Client: The target is an HTH domain-containing protein from Chitinophagaceae: MTTDIFDRIKRIDRLIQTKGTGTAGELAEKLCISRAQTYEYLNLMKDFGAPIKYCKYRQSYYYEEEGSFITSFINKRVLAERI

The starting nanobody, numbered sequentially, is: QVQLVESGGGLVQAGGSLRLSCAASGRSFSDYTMGWFRQAQGKEREFVATITGFLRTTYYTNSVKGRFTISRDDATNTVYLQMNSLKPEDTAIYYCAAFKAEVSRAEYRPENVAYWGQGTQVTVSS

The predicted pose of the binder on its target:
Amino acid sequence: MTTDIFDRIKRIDRLIQTKGTGTAGELAEKLCISRAQTYEYLNLMKDFGAPIKYCKYRQSYYYEEEGSFITSFINKRVLAERI
Amino acid sequence: QVQLVESGGGLVQAGGSLRLSCAASGRSFSDYTMGWFRQAQGKEREFVATITGFLRTTYYTNSVKGRFTISRDDATNTVYLQMNSLKPEDTAIYYCAAFKAEVSRAEYRPENVAYWGQGTQVTVSS
């Protein structure tokens, strides 16, 4: 369950970037999770600063400002050694 | 369609601890973000804490961070508020609240609560 969180965020991020989410219910179907779970992911992404909006004419979520989630760890040792 | 019943309130000395419980009845407890609000005499009802149903993300008002811990047990449909290092300023009626999952952190306000409990009194003496 917890290992799926980052994979689901990556999938949602891609779908939002391409404006291919559909409605909250359609996104839930694509992710094989409930509508409530889908809203929790969307709200978590908003909490991290993602400017997620919904366009009823396209029936898709989209980013108000272009951007993406990056899931990476940067080792402080690598940063210090580069300098 | 969801009923919420709080318990565990009472009188406690400053510096003490108290644990509030909120038993939820109804279907789909895990679909709701559960939380606590409080209302001191002569004040408006204010947000205290929330915990989401699946990701278990917690949010706290600044005045309780580090002292209060919200938790939930989906097996018993119960949400808890562990209150430590209590201060007289924490004296209030504490209300259990349920939000629909679409309600985001910015909207944790009384007008967006889907279901309320009846409240339990917490009194902190000096």
């Amino acid at each position: 369950m917890t290992t799926d969180i980052f994979d689901r965020i990556k999938r949602i991020d891609r779908l939002i970037q391409t404006k291919g989410t559909g409605t909250a219910g359609e996104l839930a179907e694509k992710l094989c999770i409930s509508r409530a779970q889908t809203y929790e992911y969307l709200n978590l992404m908003k909490d991290f600063g993602a400017p997620i909006k919904y366009c009823k004419y396209r029936q898709s979520y989209y980013y108000e400002e272009e951007g993406s989630f990056i899931t990476s760890f940067i080792n402080k040792r690598v940063l210090a050694e580069r300098i | 369609q969801v009923q919420l019943v709080e318990s565990g309130g009472g009188l406690v000395q400053a510096g003490g601890s108290l644990r509030l419980s909120c038993a939820a009845s109804g279907r789909s407890f895990s679909d709701y973000t559960m939380g606590w609000f409080r209302q001191a005499q002569g004040k408006e009802r204010e947000f205290v804490a929330t915990i989401t149903g699946f990701l278990r993300t917690t949010y706290y008002t600044n005045s309780v961070k580090g002292r209060f811990t919200i938790s939930r047990d989906d097996a018993t449909n119960t949400v808890y508020l562990q209150m430590n290092s209590l201060k007289p300023e924490d004296t209030a009626i504490y209300y259990c609240a349920a939000f629909k999952a679409e309600v985001s952190r910015a909207e944790y306000r009384p007008e967006n609560v889907a279901y309320w409990g009846q409240g339990t009194q917490v009194t902190v003496s000096s």

Consultant: All structures and binding outcomes here are computed predictions, not measurements.

Client: What do the binder mutations S30->P and Y59->E do?

Consultant: They are predicted to be deleterious. S30 in CDR1 only grazes target E40, but Y59 in CDR2 packs against and hydrogen-bonds to target D47. The mutant has no reliable modelled pose; glutamate may repel D47.

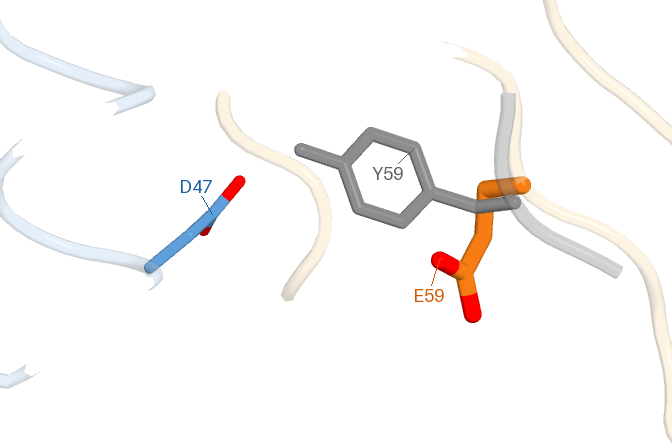
Y59->E near target D47, with the old side chain gray, the new one orange and target residues blue. Dashes in these pictures mark polar contacts in a single prediction; only those that persist from model to model count as bonds in the text.

Client: And G53->Y with L55->K, in CDR2?

Consultant: That scores far below the parent sequence. The G53 backbone hydrogen-bonds to target E40, while L55 rests against target I5, E40, Y41 and L44. Tyrosine may crowd the loop, and lysine brings charge to a largely hydrophobic patch.

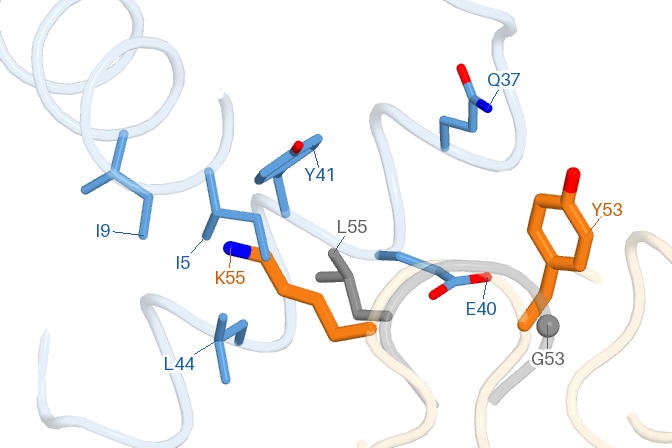
L55->K and G53->Y overlaid on the parent pose, with target I5, E40, Y41 and L44.

Client: What about S30->D, G53->S and F54->D?

Consultant: The prediction is strongly deleterious. Binder F54 normally covers target A36, Q37 and E40. Losing that ring and adding acids near E40 could both hurt.

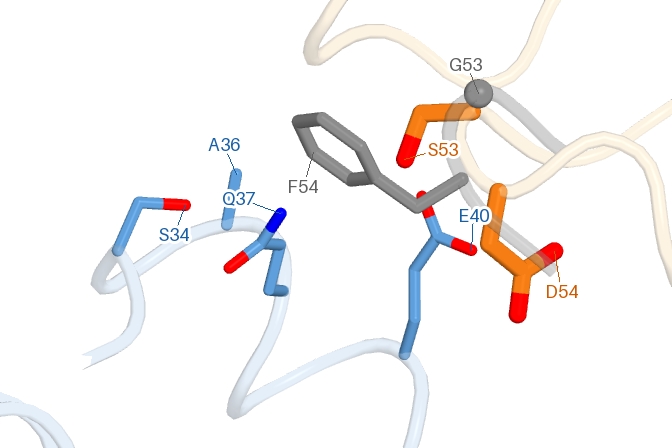
F54->D and G53->S on the parent pose, beside target A36, Q37 and E40.

Client: How do R56->G, A101->L and Y108->K fare?

Consultant: They score far below the parent sequence. Binder R56 and Y108 make little or no contact, but A101 in CDR3 touches target A36, and its backbone hydrogen-bonds to target N43. Leucine may be too bulky there.

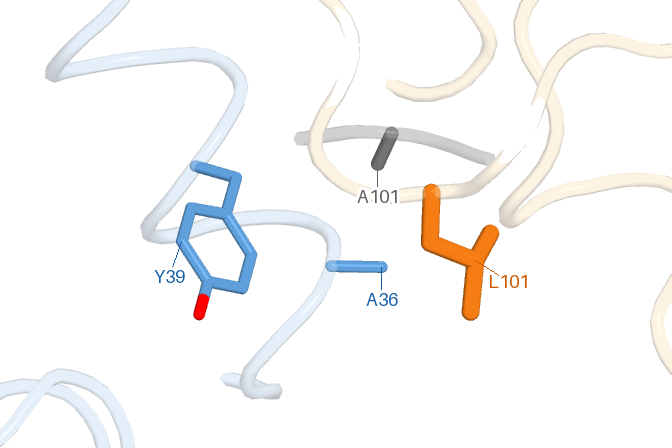
A101->L on the parent pose, near target A36 and Y39.

Client: And G53->D, Y59->K and R105->G?

Consultant: This mutant is predicted to be highly deleterious. It replaces both side chains that lie against target D47, and puts an acid where the binder backbone meets target E40. Either change could be responsible.

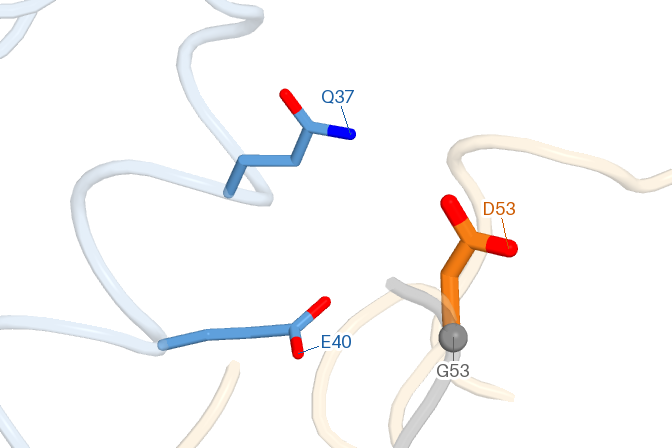
G53->D beside target Q37 and E40.

Client: What happens with D31->T, F54->Y and L55->R?

Consultant: The mutant falls far below the parent sequence. Binder D31 and F54 both touch target A36, but the likelier problem is charged arginine replacing leucine against the hydrophobic patch.

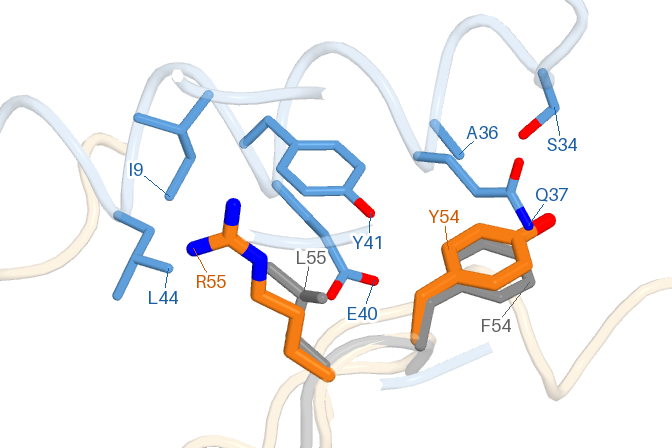
L55->R and F54->Y on the parent pose, with target Q37, E40, Y41 and L44.

Client: And G53->N, F54->V and Y59->M?

Consultant: They are predicted to be strongly deleterious, with no dependable pose. Valine offers target Q37 and E40 less surface than phenylalanine, and asparagine may disturb a turn that glycine allows.

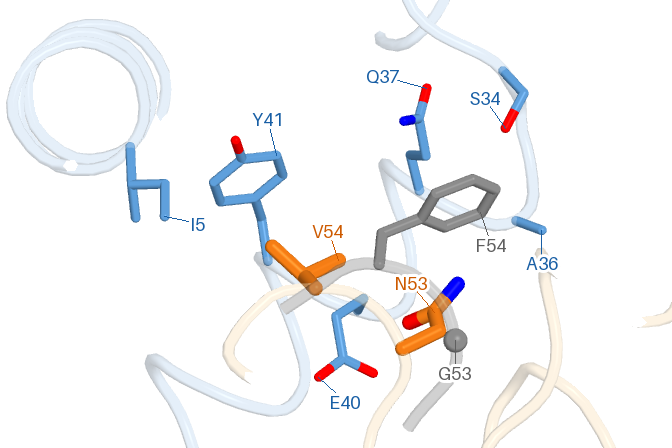
F54->V and G53->N near target A36, Q37 and E40.

Client: What about E102->T and V103->D, in CDR3?

Consultant: The pair scores far below the parent sequence. Both original residues hydrogen-bond to target N43 through their backbones, and E102 leans on target Y39. The new side chains may unsettle the loop that presents those bonds.

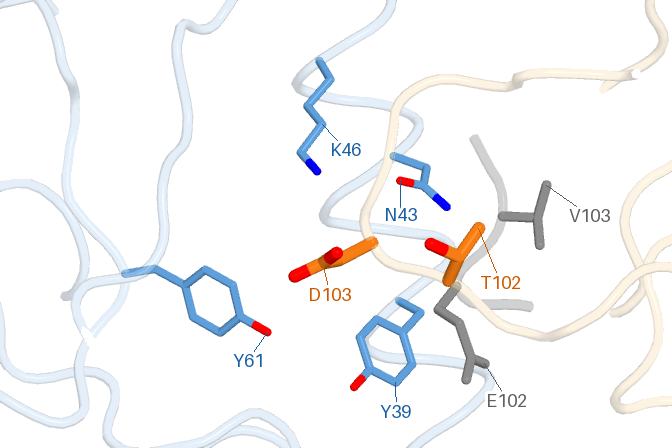
V103->D and E102->T on the parent pose, with target Y39, N43 and K46.

Client: And G53->S, F54->N and A101->F?

Consultant: A large deleterious effect is predicted. CDR2 loses its ring against target Q37, while CDR3 gains one where alanine meets target A36. Lost packing and crowding are both plausible.

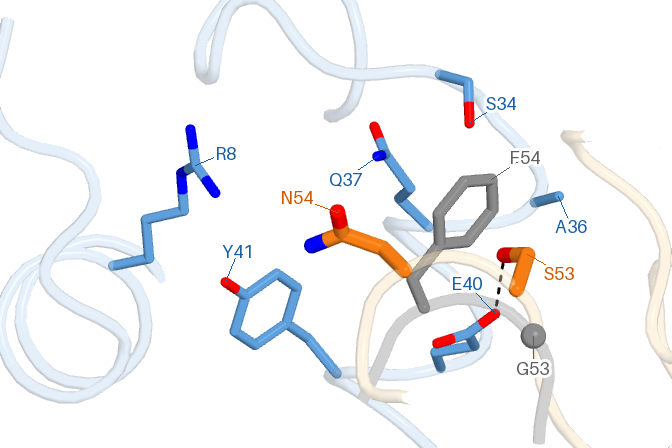
F54->N and G53->S beside target A36, Q37 and E40.

Client: How does G53->N with L55->N compare?

Consultant: It scores far below the parent sequence. Both positions normally anchor target E40 through their backbones, and polar asparagine probably substitutes poorly for leucine against target I5 and L44.

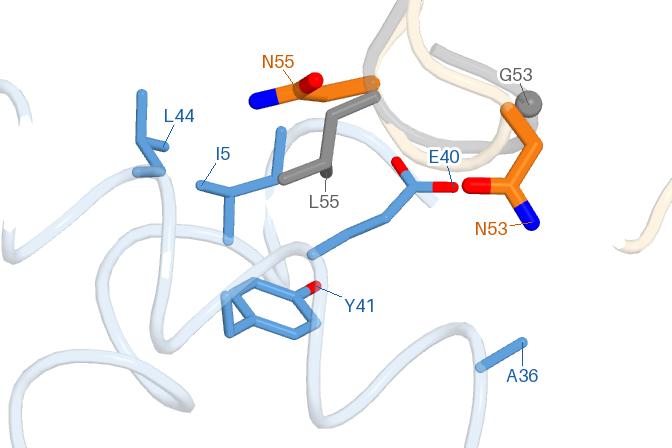
L55->N and G53->N on the parent pose, near target I5, E40 and L44.

Client: And T52->A, L55->T and T57->V?

Consultant: These are predicted to be severely deleterious. Alanine lacks the T52 hydroxyl that can bond to target E40, and threonine at 55 may underfill the hydrophobic patch. Binder T57 only brushes target L44.

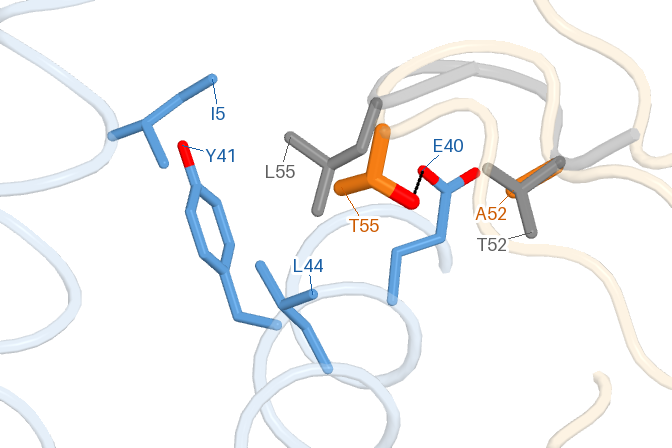
L55->T and T52->A with target I5, E40, Y41 and L44.

Client: What about L55->F and Y59->V?

Consultant: This mutant is predicted to be beneficial and becomes the parent sequence. F55 keeps leucine's contacts with target I5, E40, Y41 and L44, including the backbone bond to E40. V59 lets go of target D47, and binder T52 stops packing against E40. The larger ring may fill the patch well enough to outweigh those losses, though neither mutation appears alone.

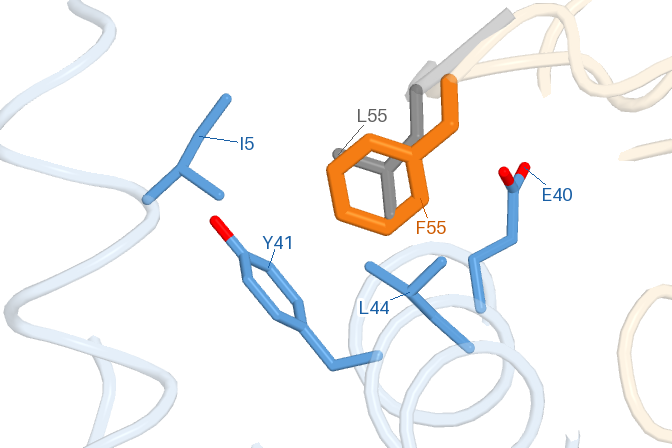
L55->F among target I5, E40, Y41 and L44.

Client: And F54->Y with S104->H?

Consultant: That scores above the parent sequence, so both carry forward. Y54 preserves the ring's contacts with target Q37, E40 and Y41. In CDR3, S104 hardly reaches target N43, whereas H104 packs against target N43 and K46 and hydrogen-bonds to D47. Histidine's longer, polar side chain may explain the gain, although tyrosine could contribute.

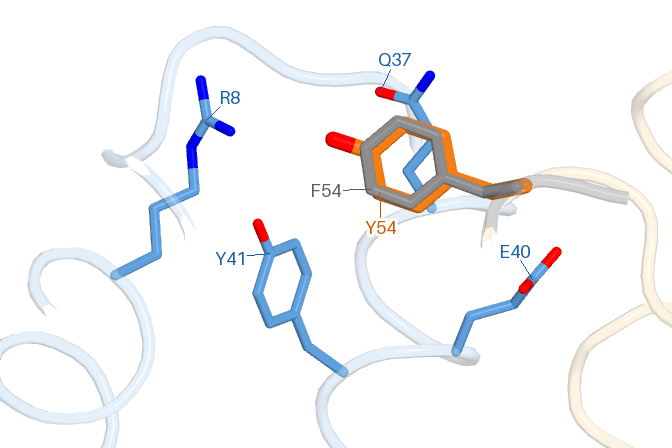
F54->Y beside target R8, Q37, E40 and Y41.

Client: What do T57->I, K100->G and V103->M do?

Consultant: They are predicted to be beneficial and join the parent sequence. I57 only skims target L44, position 100 still has no stable contact, and M103 keeps the backbone bond to target N43, so their own contacts explain little. Nearby, binder H104 gains a bond to the N43 backbone, while R105 loses packing against target D47 but has a salt bridge to it. CDR3 may be settling differently.

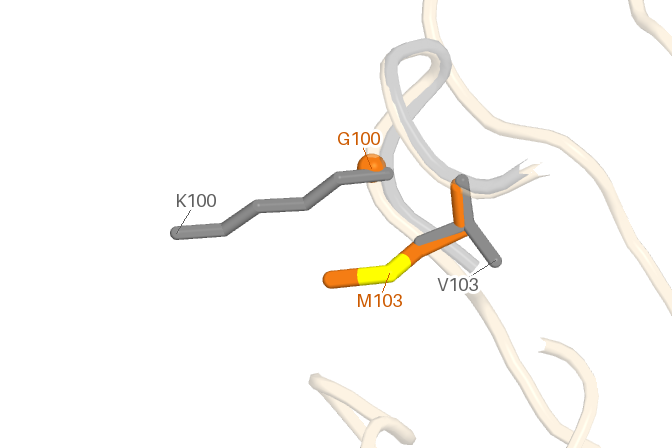
V103->M and K100->G, with no target residue near enough to draw.

Client: And D31->N, Y54->Q and I57->E?

Consultant: The mutant scores far below the parent sequence and cannot be placed reliably. Glutamine removes the ring lying against target Q37, E40 and Y41, and glutamate adds charge near target L44; both may be costly.

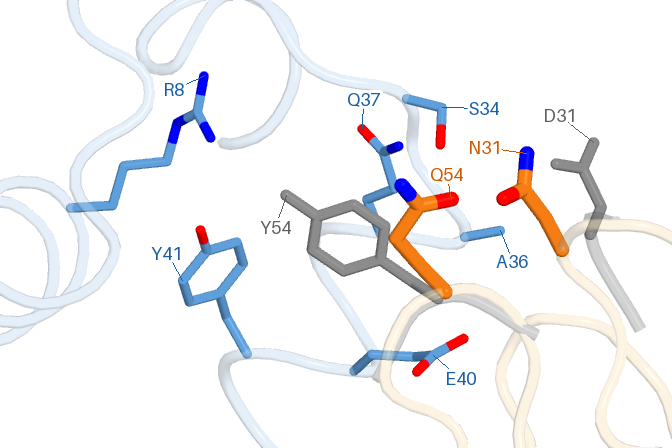
Y54->Q and D31->N on the parent pose, with target A36, Q37, E40 and Y41.

Client: How about Y54->S and H104->Q?

Consultant: They are predicted to be strongly deleterious. S54 adds a hydrogen bond to target E40 but gives up the ring's packing. Q104 still touches target N43 but loses histidine's hydrogen bonds and its contact with target K46. Binder M103 also loses its bond to N43, and R105 its salt bridge. One new bond apparently cannot compensate.

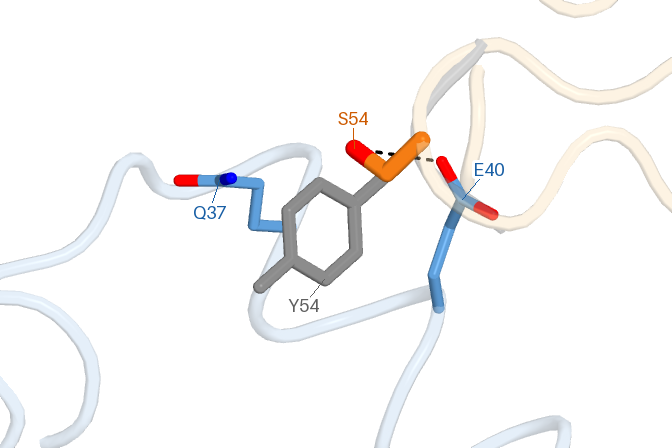
Y54->S near target Q37 and E40, with the parent binder overlaid on the new pose.

Client: And T52->N with A101->M?

Consultant: That scores below the parent sequence. N52 keeps a bond to target E40 and adds packing. M101 reaches target R35 as well as A36 and Y39, but loses the backbone bond to target N43, which may matter more than the added surface.

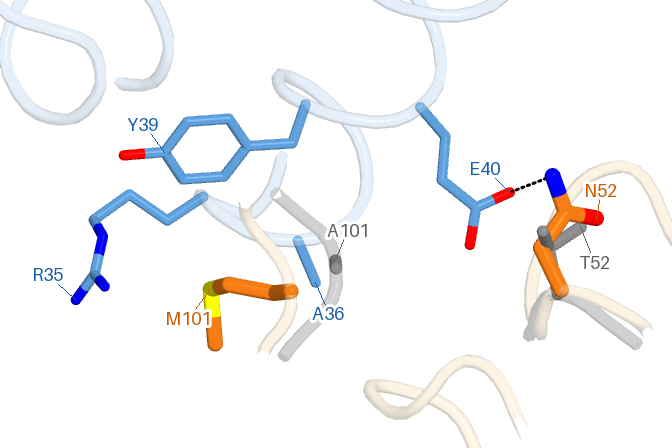
A101->M and T52->N with target R35, A36, Y39 and E40.

Client: What about T52->G and Y54->F?

Consultant: The predicted effect is highly deleterious. Phenylalanine serves at 54 in earlier parent sequences, so suspicion falls on glycine, which removes the side-chain bond to target E40 and may loosen CDR2.

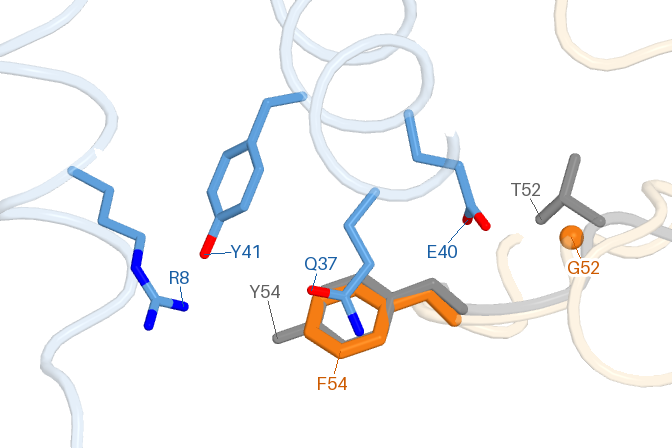
Y54->F and T52->G near target R8, Q37, E40 and Y41.

Client: And F55->Y with A101->V?

Consultant: This mutant scores far below the parent sequence, without a trustworthy pose. Tyrosine may bury a hydroxyl in the hydrophobic patch, and branched valine may crowd target A36 and Y39.

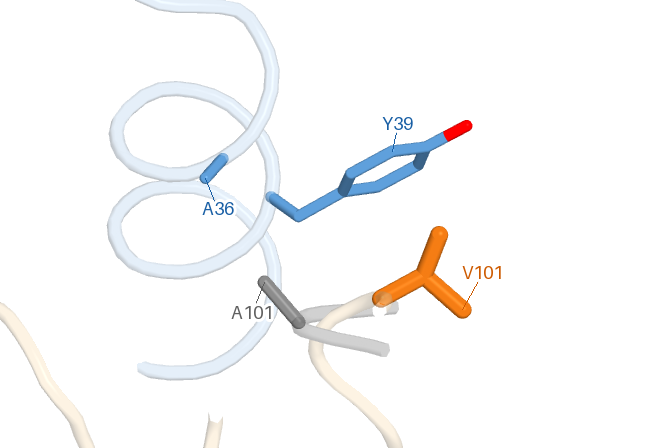
A101->V on the parent pose, beside target A36 and Y39.

Client: Which design is best overall?

Consultant: The one carrying F54->Y, L55->F, T57->I, Y59->V, K100->G, V103->M and S104->H. It scores far above the start, with a confidently predicted interface: QVQLVESGGGLVQAGGSLRLSCAASGRSFSDYTMGWFRQAQGKEREFVATITGYFRITVYTNSVKGRFTISRDDATNTVYLQMNSLKPEDTAIYYCAAFGAEMHRAEYRPENVAYWGQGTQVTVSS

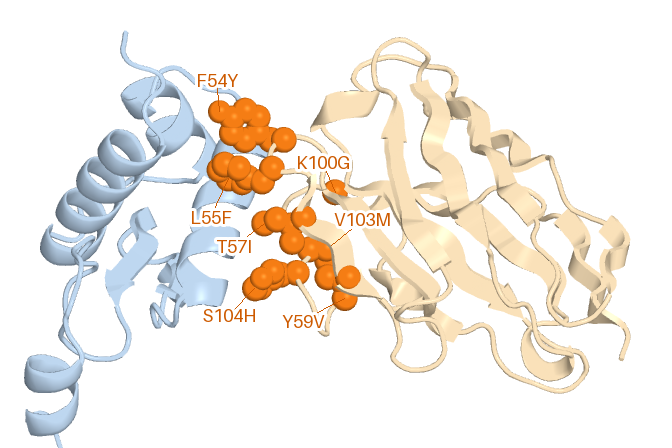
The final complex, with the target pale blue, the binder pale orange and side chains that differ from the start as orange spheres.

Client: What does this target want from a binder?

Consultant: The predictions favor two loops gripping its helical surface. In CDR2, binder T52 and the backbone of 53 to 55 hydrogen-bond to target E40. They favor glycine at 53, an aromatic ring at 54, and a hydrophobic side chain such as phenylalanine at 55, against target I5, Y41 and L44.

In CDR3, they favor a small alanine at 101, backbone bonds from 101 and 103 to target N43, and E102 against target Y39, with H104 and positively charged R105 engaging target D47.

They disfavor replacing binder T52 or G53, losing the ring at 54, polar or charged residues at 55, and extra bulk at 101. Every mutant combines mutations, so these single-position preferences remain inferences.